Target: NlpC/P60 domain-containing protein from Solirubrobacterales

Target sequence: MRARRRLIRALSLSAVLAALTAPFSGVAGASTKPSSASSGGAGLGAPLAVRVTTRPSARVPAVASARTAASSAETPSTPTAHPTVPGLTAKVLHGVAYAPANAPIQVQEAIWAGNAIRLKPYVYGGGHRTWNDVGYDCSGAVSYVLHTAGLLSVSHDSRDFLTWAASGAGQWLTVYANAGHAFIEIAGIRLDTSAEGDPHPVPGSGPRWRPPLRDTRGYVARHPAGF

Starting nanobody (VHH), numbered sequentially along the chain: EVQLVESGGGLVQAGGSLRLSCAASGFTVSTNIMGWYRQAPGKQRVVVASIMSNGKARYSNSVKGRFTISRDNAKNTVYLQMNSLKPEDTAVYYCAKPPKRRVGGSVRPYEYWGQGTQVTVSS

This is the structural model for those sequences.
Amino acid sequence: MRARRRLIRALSLSAVLAALTAPFSGVAGASTKPSSASSGGAGLGAPLAVRVTTRPSARVPAVASARTAASSAETPSTPTAHPTVPGLTAKVLHGVAYAPANAPIQVQEAIWAGNAIRLKPYVYGGGHRTWNDVGYDCSGAVSYVLHTAGLLSVSHDSRDFLTWAASGAGQWLTVYANAGHAFIEIAGIRLDTSAEGDPHPVPGSGPRWRPPLRDTRGYVARHPAGF
Amino acid sequence: EVQLVESGGGLVQAGGSLRLSCAASGFTVSTNIMGWYRQAPGKQRVVVASIMSNGKARYSNSVKGRFTISRDNAKNTVYLQMNSLKPEDTAVYYCAKPPKRRVGGSVRPYEYWGQGTQVTVSS
């Protein structure tokens, strides 16, 4: 009930932006041009990319998929894959994040949750009606990882995050949000549906692990208390 | 100035129980995330339990259901109740306030660690 009301408001806000288009579209979409826009920024072009990673049957032959079990790489894999790295900073190898061994459990869980969705497509409204979804929009991806880590109980849209939790950058997790976009930095890496700043995005836009943005002007920073 | 003193470790047979204590000074445990970590010989230190300032606790899969983290705010002390102990729980256990991680990355984790308390579980 409450979640549904928030989801409705979240969808409404997103709808206002996407209603006209699919501004967060999964990128890479039909014309693809909006793949970066698939970040859902401000309802620019449809983030068509929303469509892209739905398993183009055009699997690259080299893929490999069949023989390489590329599909297994897509994560039908182990529910217990919880990779770690020594120290305090996460690392990304081949698109998979390794959580710092010395981080609080909640930080590790948020990172591993991001791994579970890292190749899902961008879907307008994704992640707001159900936690485990076929695709995610910008704030749905952020909501998913926070929820999985026990740091958020109801899905938030990007505007909800503007006043969420504690003000400013956190020591471990920071949600950056504005009226049209949201992403999260966790232990030195960024989960973001936007390809902005990524020179060679993985096909199939949607949430991906990326290096931290160097310039976060235009975003409000929020963090869970103690993080 | 931050100090954490762990105690309560010892030798115990498999299936047994121990309660670890962590007396903290130099900061308030109730307004921080607190955790228990362990380091087995030759392995890296890993987190096993955390408790948030709101009292919510999370556990690693290896100890979930057997260990309980708690705190006593009046004593500024964190506890780890360990039940159904297994030989693979043998380690030095550390209580910690999570290391601060800031842009620039310079945090000194050892400043937030005590000396640890040895737990040895015999088969």

All structures and outcomes here were predicted by computation, not measured.

## Step 1: Arg108→Val

Arg108, in the binder's CDR3, had no consistent contact with the target. Engineered into the starting design, Arg108→Val was predicted to loosen binding. The variant could not be placed reliably, and no lost contact explained why.

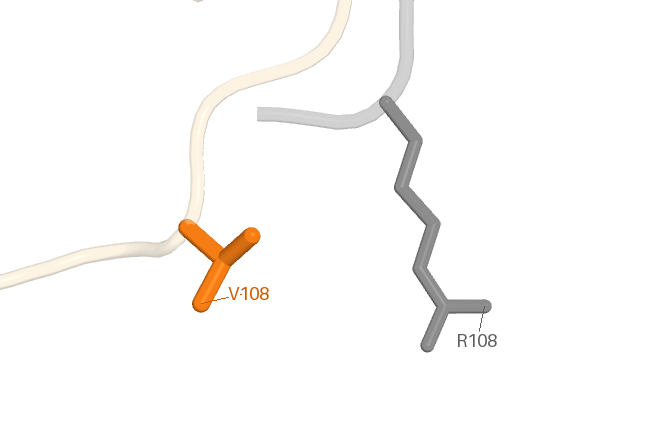
Arg108→Val, with the old side chain gray and the new one orange; target residues, blue in close-ups, were too distant to draw. Here and below, any dashes link polar atoms that lie close in one sampled model; the text counts only contacts that most of the models share.

## Step 2: Arg58→Ser + Tyr59→Pro

In CDR2, Arg58 lay against target Ile105, Gln106 and Ala149, formed a salt bridge with Glu109 and hydrogen-bonded to the Thr148 backbone. Its neighbor Tyr59 only grazed target Ile105 and Glu109. Adding Arg58→Ser + Tyr59→Pro was expected to make binding weaker. No dependable complex emerged. Serine cannot replace arginine's charge, and proline may have distorted the strand, but the effects were not separated.

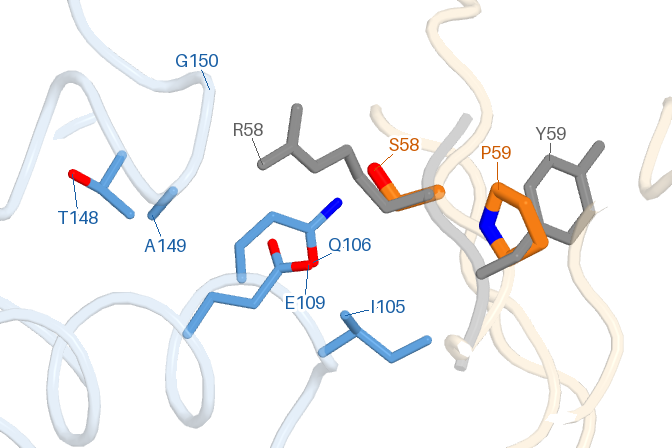
Arg58→Ser + Tyr59→Pro beside target Ile105, Gln106, Glu109 and Thr148.

## Step 3: Met52→Phe + Arg102→His

CDR2's Met52 nestled against target Gln106, Leu151 and Phe227, while CDR3's Arg102 brushed target Gln171. With Met52→Phe + Arg102→His, predicted binding went down. The binder's placement was uncertain, and either mutation could have been responsible.

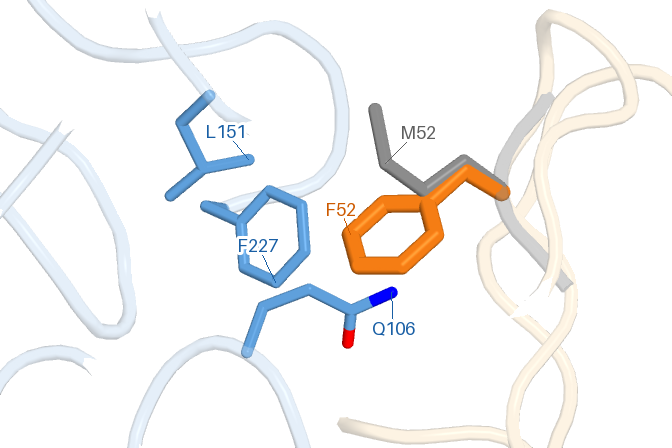
Met52→Phe with target Gln106, Leu151 and Phe227.

## Step 4: Met52→Tyr

This step changed only Met52, the binder's contact with target Gln106, Leu151 and Phe227. Met52→Tyr was expected to weaken binding. There was no trustworthy pose to inspect, but a rigid ring may fit this patch less well than flexible methionine.

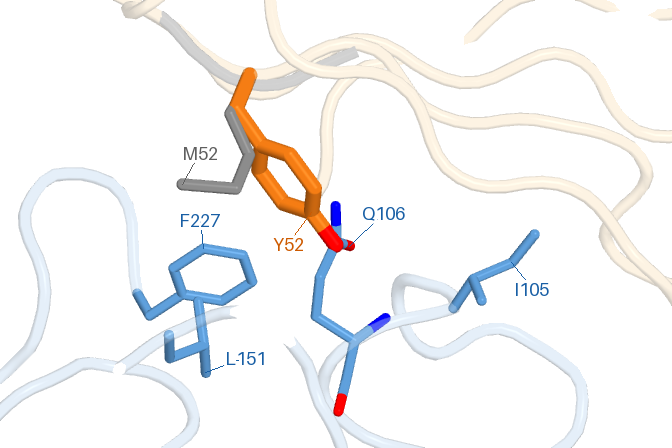
Met52→Tyr with target Ile105, Gln106, Leu151 and Phe227.

## Step 5: Arg101→His

CDR3's Arg101 rested on target Leu88, Trp172 and Ala187, hydrogen-bonding to Thr89 and the backbones of Leu88 and Ala187. Following Arg101→His, the binder was predicted to bind more weakly. Its position was unresolved; histidine was probably too short to reproduce those bonds. The starting design remained the current lead.

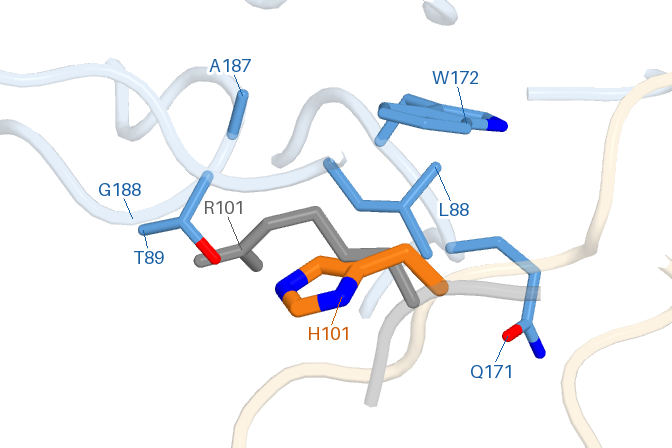
Arg101→His near target Leu88, Thr89, Trp172 and Ala187.

## Step 6: Pro99→Gly + Glu111→Leu

In CDR3, Pro99 touched target Leu88 and made a backbone hydrogen bond to Trp172, whereas binder Glu111 had no lasting partner. Following Pro99→Gly + Glu111→Leu, the modelled complex was far more stable, and this variant became the current lead.

The Gly99 backbone bonded to target Gln171 instead, Leu111 met target Leu88 and Asn102, and binder Pro109 gained contact with target Trp172. Removing proline may have let the loop resettle, while leucine offered a nonpolar partner for target Leu88. Neither mutation was tested alone.

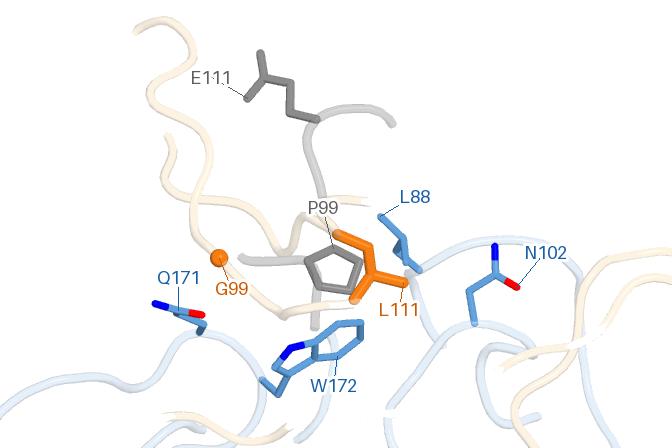
Pro99→Gly + Glu111→Leu with target Leu88, Asn102, Gln171 and Trp172.

## Step 7: Gly99→Ala

The binder's new Gly99 held target Gln171 through a backbone hydrogen bond. Engineered into the current lead, Gly99→Ala tightened predicted binding and was carried forward. The bond persisted and no contact was added. Alanine may have reduced the loop's flexibility without imposing proline's constraints or removing the backbone NH.

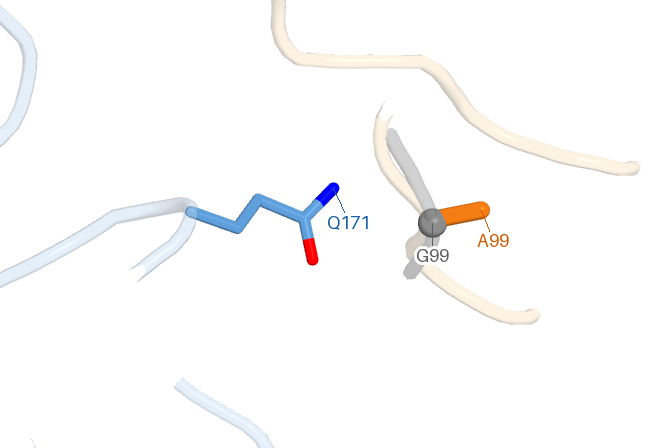
Gly99→Ala beside target Gln171.

## Step 8: Arg58→Tyr + Pro98→Tyr

Binder Arg58 lay along target Ile105, Gln106 and Glu109, retaining its salt bridge and its bond to the Thr148 backbone. CDR3's Pro98 only skimmed target Gln171 and Trp172. Adding Arg58→Tyr + Pro98→Tyr was expected to make binding much weaker. No convincing arrangement was found. Losing the charge pair was a plausible cause, though a bulky residue at binder position 98 could also have contributed.

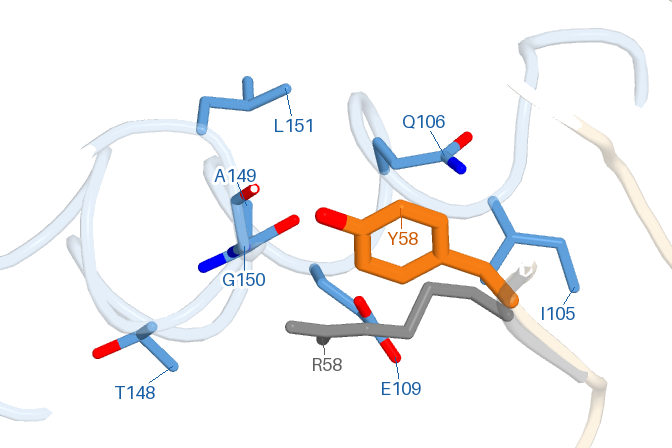
Arg58→Tyr with target Ile105, Gln106, Glu109 and Thr148.

## Step 9: Met52→Phe

Binder Met52 still contacted target Gln106, Leu151 and Phe227. With Met52→Phe alone in the current lead, computed binding went down. The ring kept target Leu151 and Phe227 but traded Gln106 for Pro224. Elsewhere, binder Lys100 reached target Gly170, and binder Leu111 reached target Trp172. These additions apparently did not offset methionine's fit, consistent with the earlier tyrosine result.

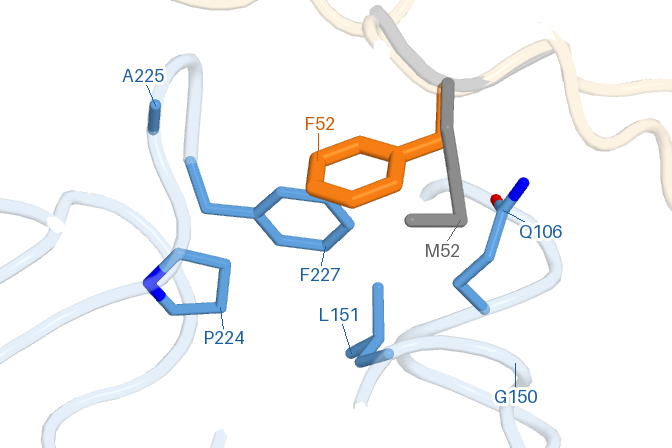
Met52→Phe among target Gln106, Leu151, Pro224 and Phe227.

## Step 10: Ser106→Arg

CDR3's Ser106 made no persistent contact with the target. Ser106→Arg was expected to improve binding, and it joined the current lead. Arg106 formed a salt bridge with target Glu185, and binder Val107 settled against target Gln171. The long, positive side chain probably helped by reaching a carboxylate beyond serine's range.

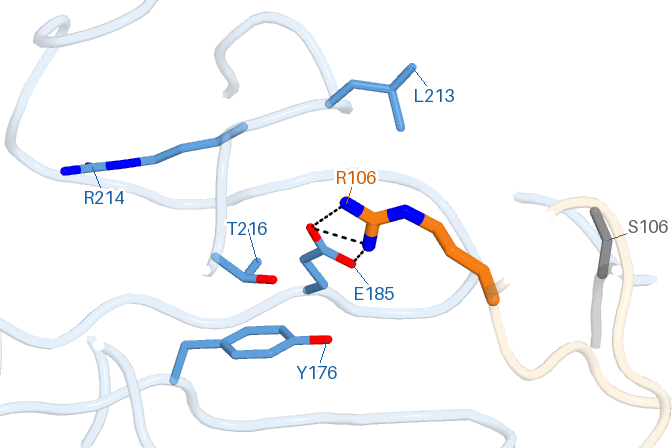
Ser106→Arg near target Tyr176, Glu185 and Leu213.

## Step 11: Arg58→Phe

Binder Arg58 paired with target Glu109, bonded to the Thr148 backbone and leaned on Ile105 and Gln106. Following Arg58→Phe, the binder was predicted to bind far more weakly. No reliable pose resulted, but this single mutation isolated the position's importance. Phenylalanine offers bulk without charge or hydrogen bonding, suggesting that arginine's polar tip mattered.

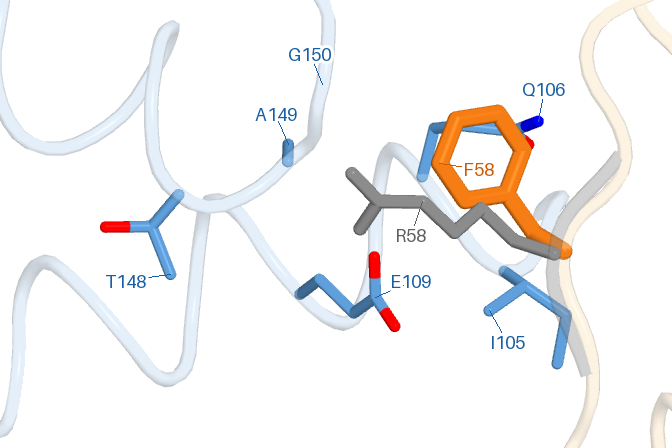
Arg58→Phe beside target Ile105, Gln106, Glu109 and Thr148.

## Step 12: Pro109→Trp

CDR3's Pro109 sat against target Gln171 and Trp172. Following Pro109→Trp, the modelled complex was much less stable. Trp109 touched target Leu88 and Gln171, but binder Ala99 and Val107 lost their hold on Gln171, and binder Arg106 lost its salt bridge to target Glu185. The large indole probably disrupted a loop shape that proline had supported.

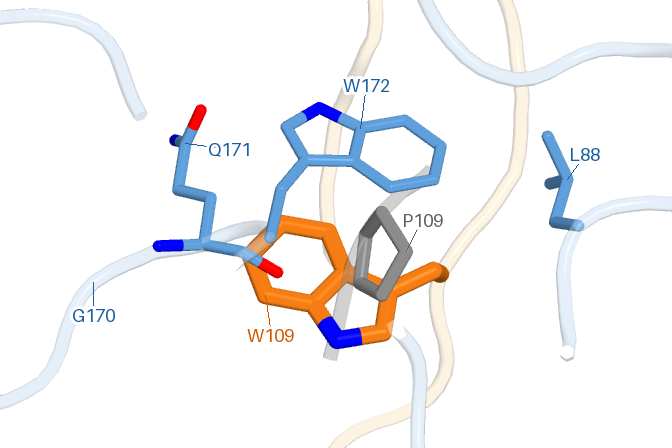
Pro109→Trp with target Leu88, Gln171 and Trp172.

## Step 13: Ile33→Leu

In CDR1, Ile33 contacted target Pro104 and Phe227. Engineered into the current lead, Ile33→Leu roughly preserved predicted binding and was not adopted. Leucine kept both partners, although binder Ser50 no longer rested on target Pro104. The patch appeared to accept either branching pattern.

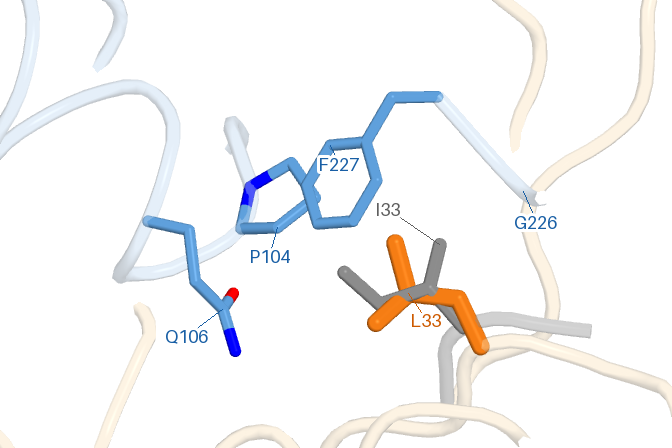
Ile33→Leu near target Pro104 and Phe227.

## Step 14: Pro109→Met

Binder Pro109, resting on target Gln171 and Trp172, was next exchanged for a flexible side chain. Adding Pro109→Met was expected to make binding weaker. Methionine kept both partners, but the binder shifted, and its Asn61 gained a hydrogen bond to target His82. Binder Ala99, Arg106 and Val107 lost the same interactions as with tryptophan, suggesting that proline mattered for loop geometry beyond its own contacts.

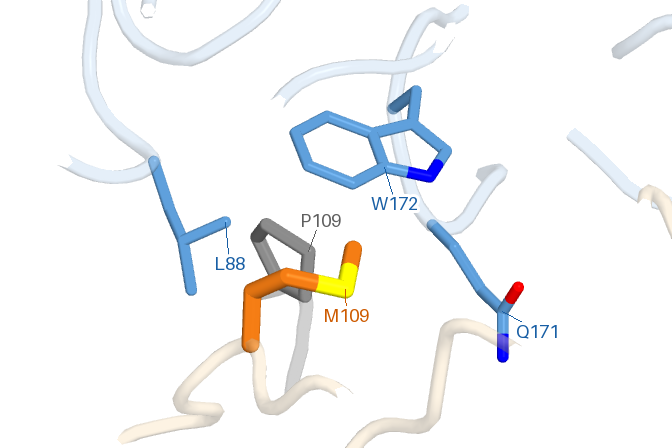
Pro109→Met with target Leu88, Gln171 and Trp172.

## Step 15: Ile33→Thr

Binder Ile33 presented a nonpolar surface to target Pro104 and Phe227. With Ile33→Thr, computed binding stayed about level, and the current lead was unchanged. Threonine kept those contacts and hydrogen-bonded to the target's Gly226 backbone, while binder Arg58 added a bond to the target's Ala149 backbone. The cost of taking a hydroxyl out of water may have cancelled the gain.

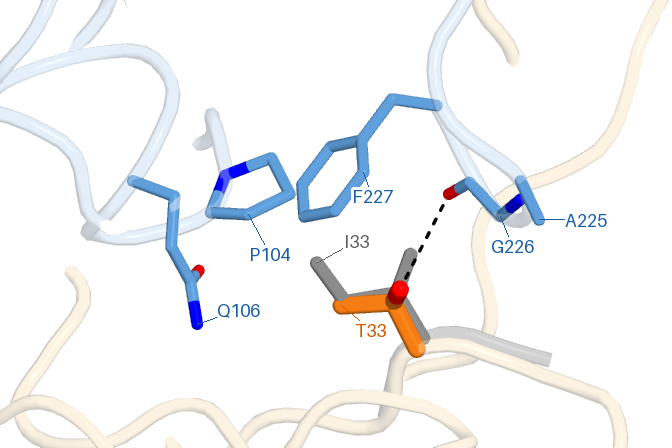
Ile33→Thr beside target Pro104, Gly226 and Phe227.

## Step 16: Ser50→Val + Leu111→Ile

CDR2's Ser50 touched target Pro104 and Ile105 and hydrogen-bonded to the latter's backbone; CDR3's Leu111 lay on target Leu88. Ser50→Val + Leu111→Ile was expected to weaken binding and was not kept.

Val50 added contact with target Gln106 but lost the hydrogen bond, while Ile111 added target Asn102 and Trp172. The binder moved, bringing its Ile33 onto target Gly226 and its Pro98 onto target Pro104. Binder Val47, Arg106 and Val107 lost their links to target Ala101, Glu185 and Gln171, respectively. Extra packing seemingly could not replace polar interactions, though neither mutation could be singled out.

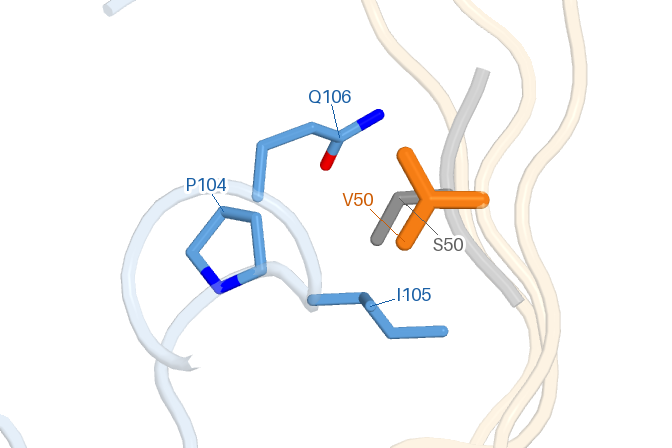
Ser50→Val with target Pro104, Ile105 and Gln106.

## The lead and its interface

The best design came from step 10. It carried Pro99→Ala + Ser106→Arg + Glu111→Leu and was predicted to bind far better than the start, with a confidently modelled interface.

Final sequence: EVQLVESGGGLVQAGGSLRLSCAASGFTVSTNIMGWYRQAPGKQRVVVASIMSNGKARYSNSVKGRFTISRDNAKNTVYLQMNSLKPEDTAVYYCAKPAKRRVGGRVRPYLYWGQGTQVTVSS

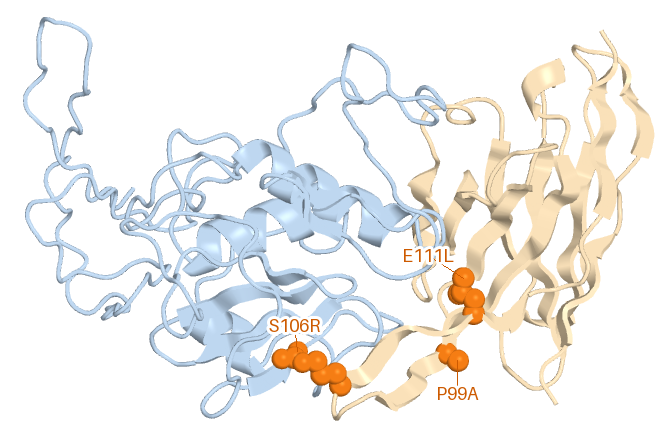
The final complex, with the target pale blue, the binder pale orange and side chains differing from the start as orange spheres.

The predictions favored a binder that met two target acids with long, positive side chains: Arg58 for target Glu109 and Arg106 for target Glu185. They also favored flexible Met52 against target Leu151 and Phe227. Binder position 33 tolerated isoleucine, leucine or threonine against target Pro104 and Phe227. Framework residues Tyr37, Val47 and Trp113 contacted the target's Ala101–Ile105 stretch but were never varied.

In CDR3, the preferred combination was small Ala99, bonding through its backbone to target Gln171, rigid Pro109 against target Gln171 and Trp172, and nonpolar Leu111 on target Leu88. Support for binder Leu111, and for Ser50 as a small polar partner of the target's Ile105 backbone, came only from paired mutations.

The predictions argued against aromatic rings at binder positions 52 and 58, against replacing Pro109 with larger residues and, in the starting design, against Arg101→His and Arg108→Val. New contacts did not compensate when a salt bridge was lost along the way.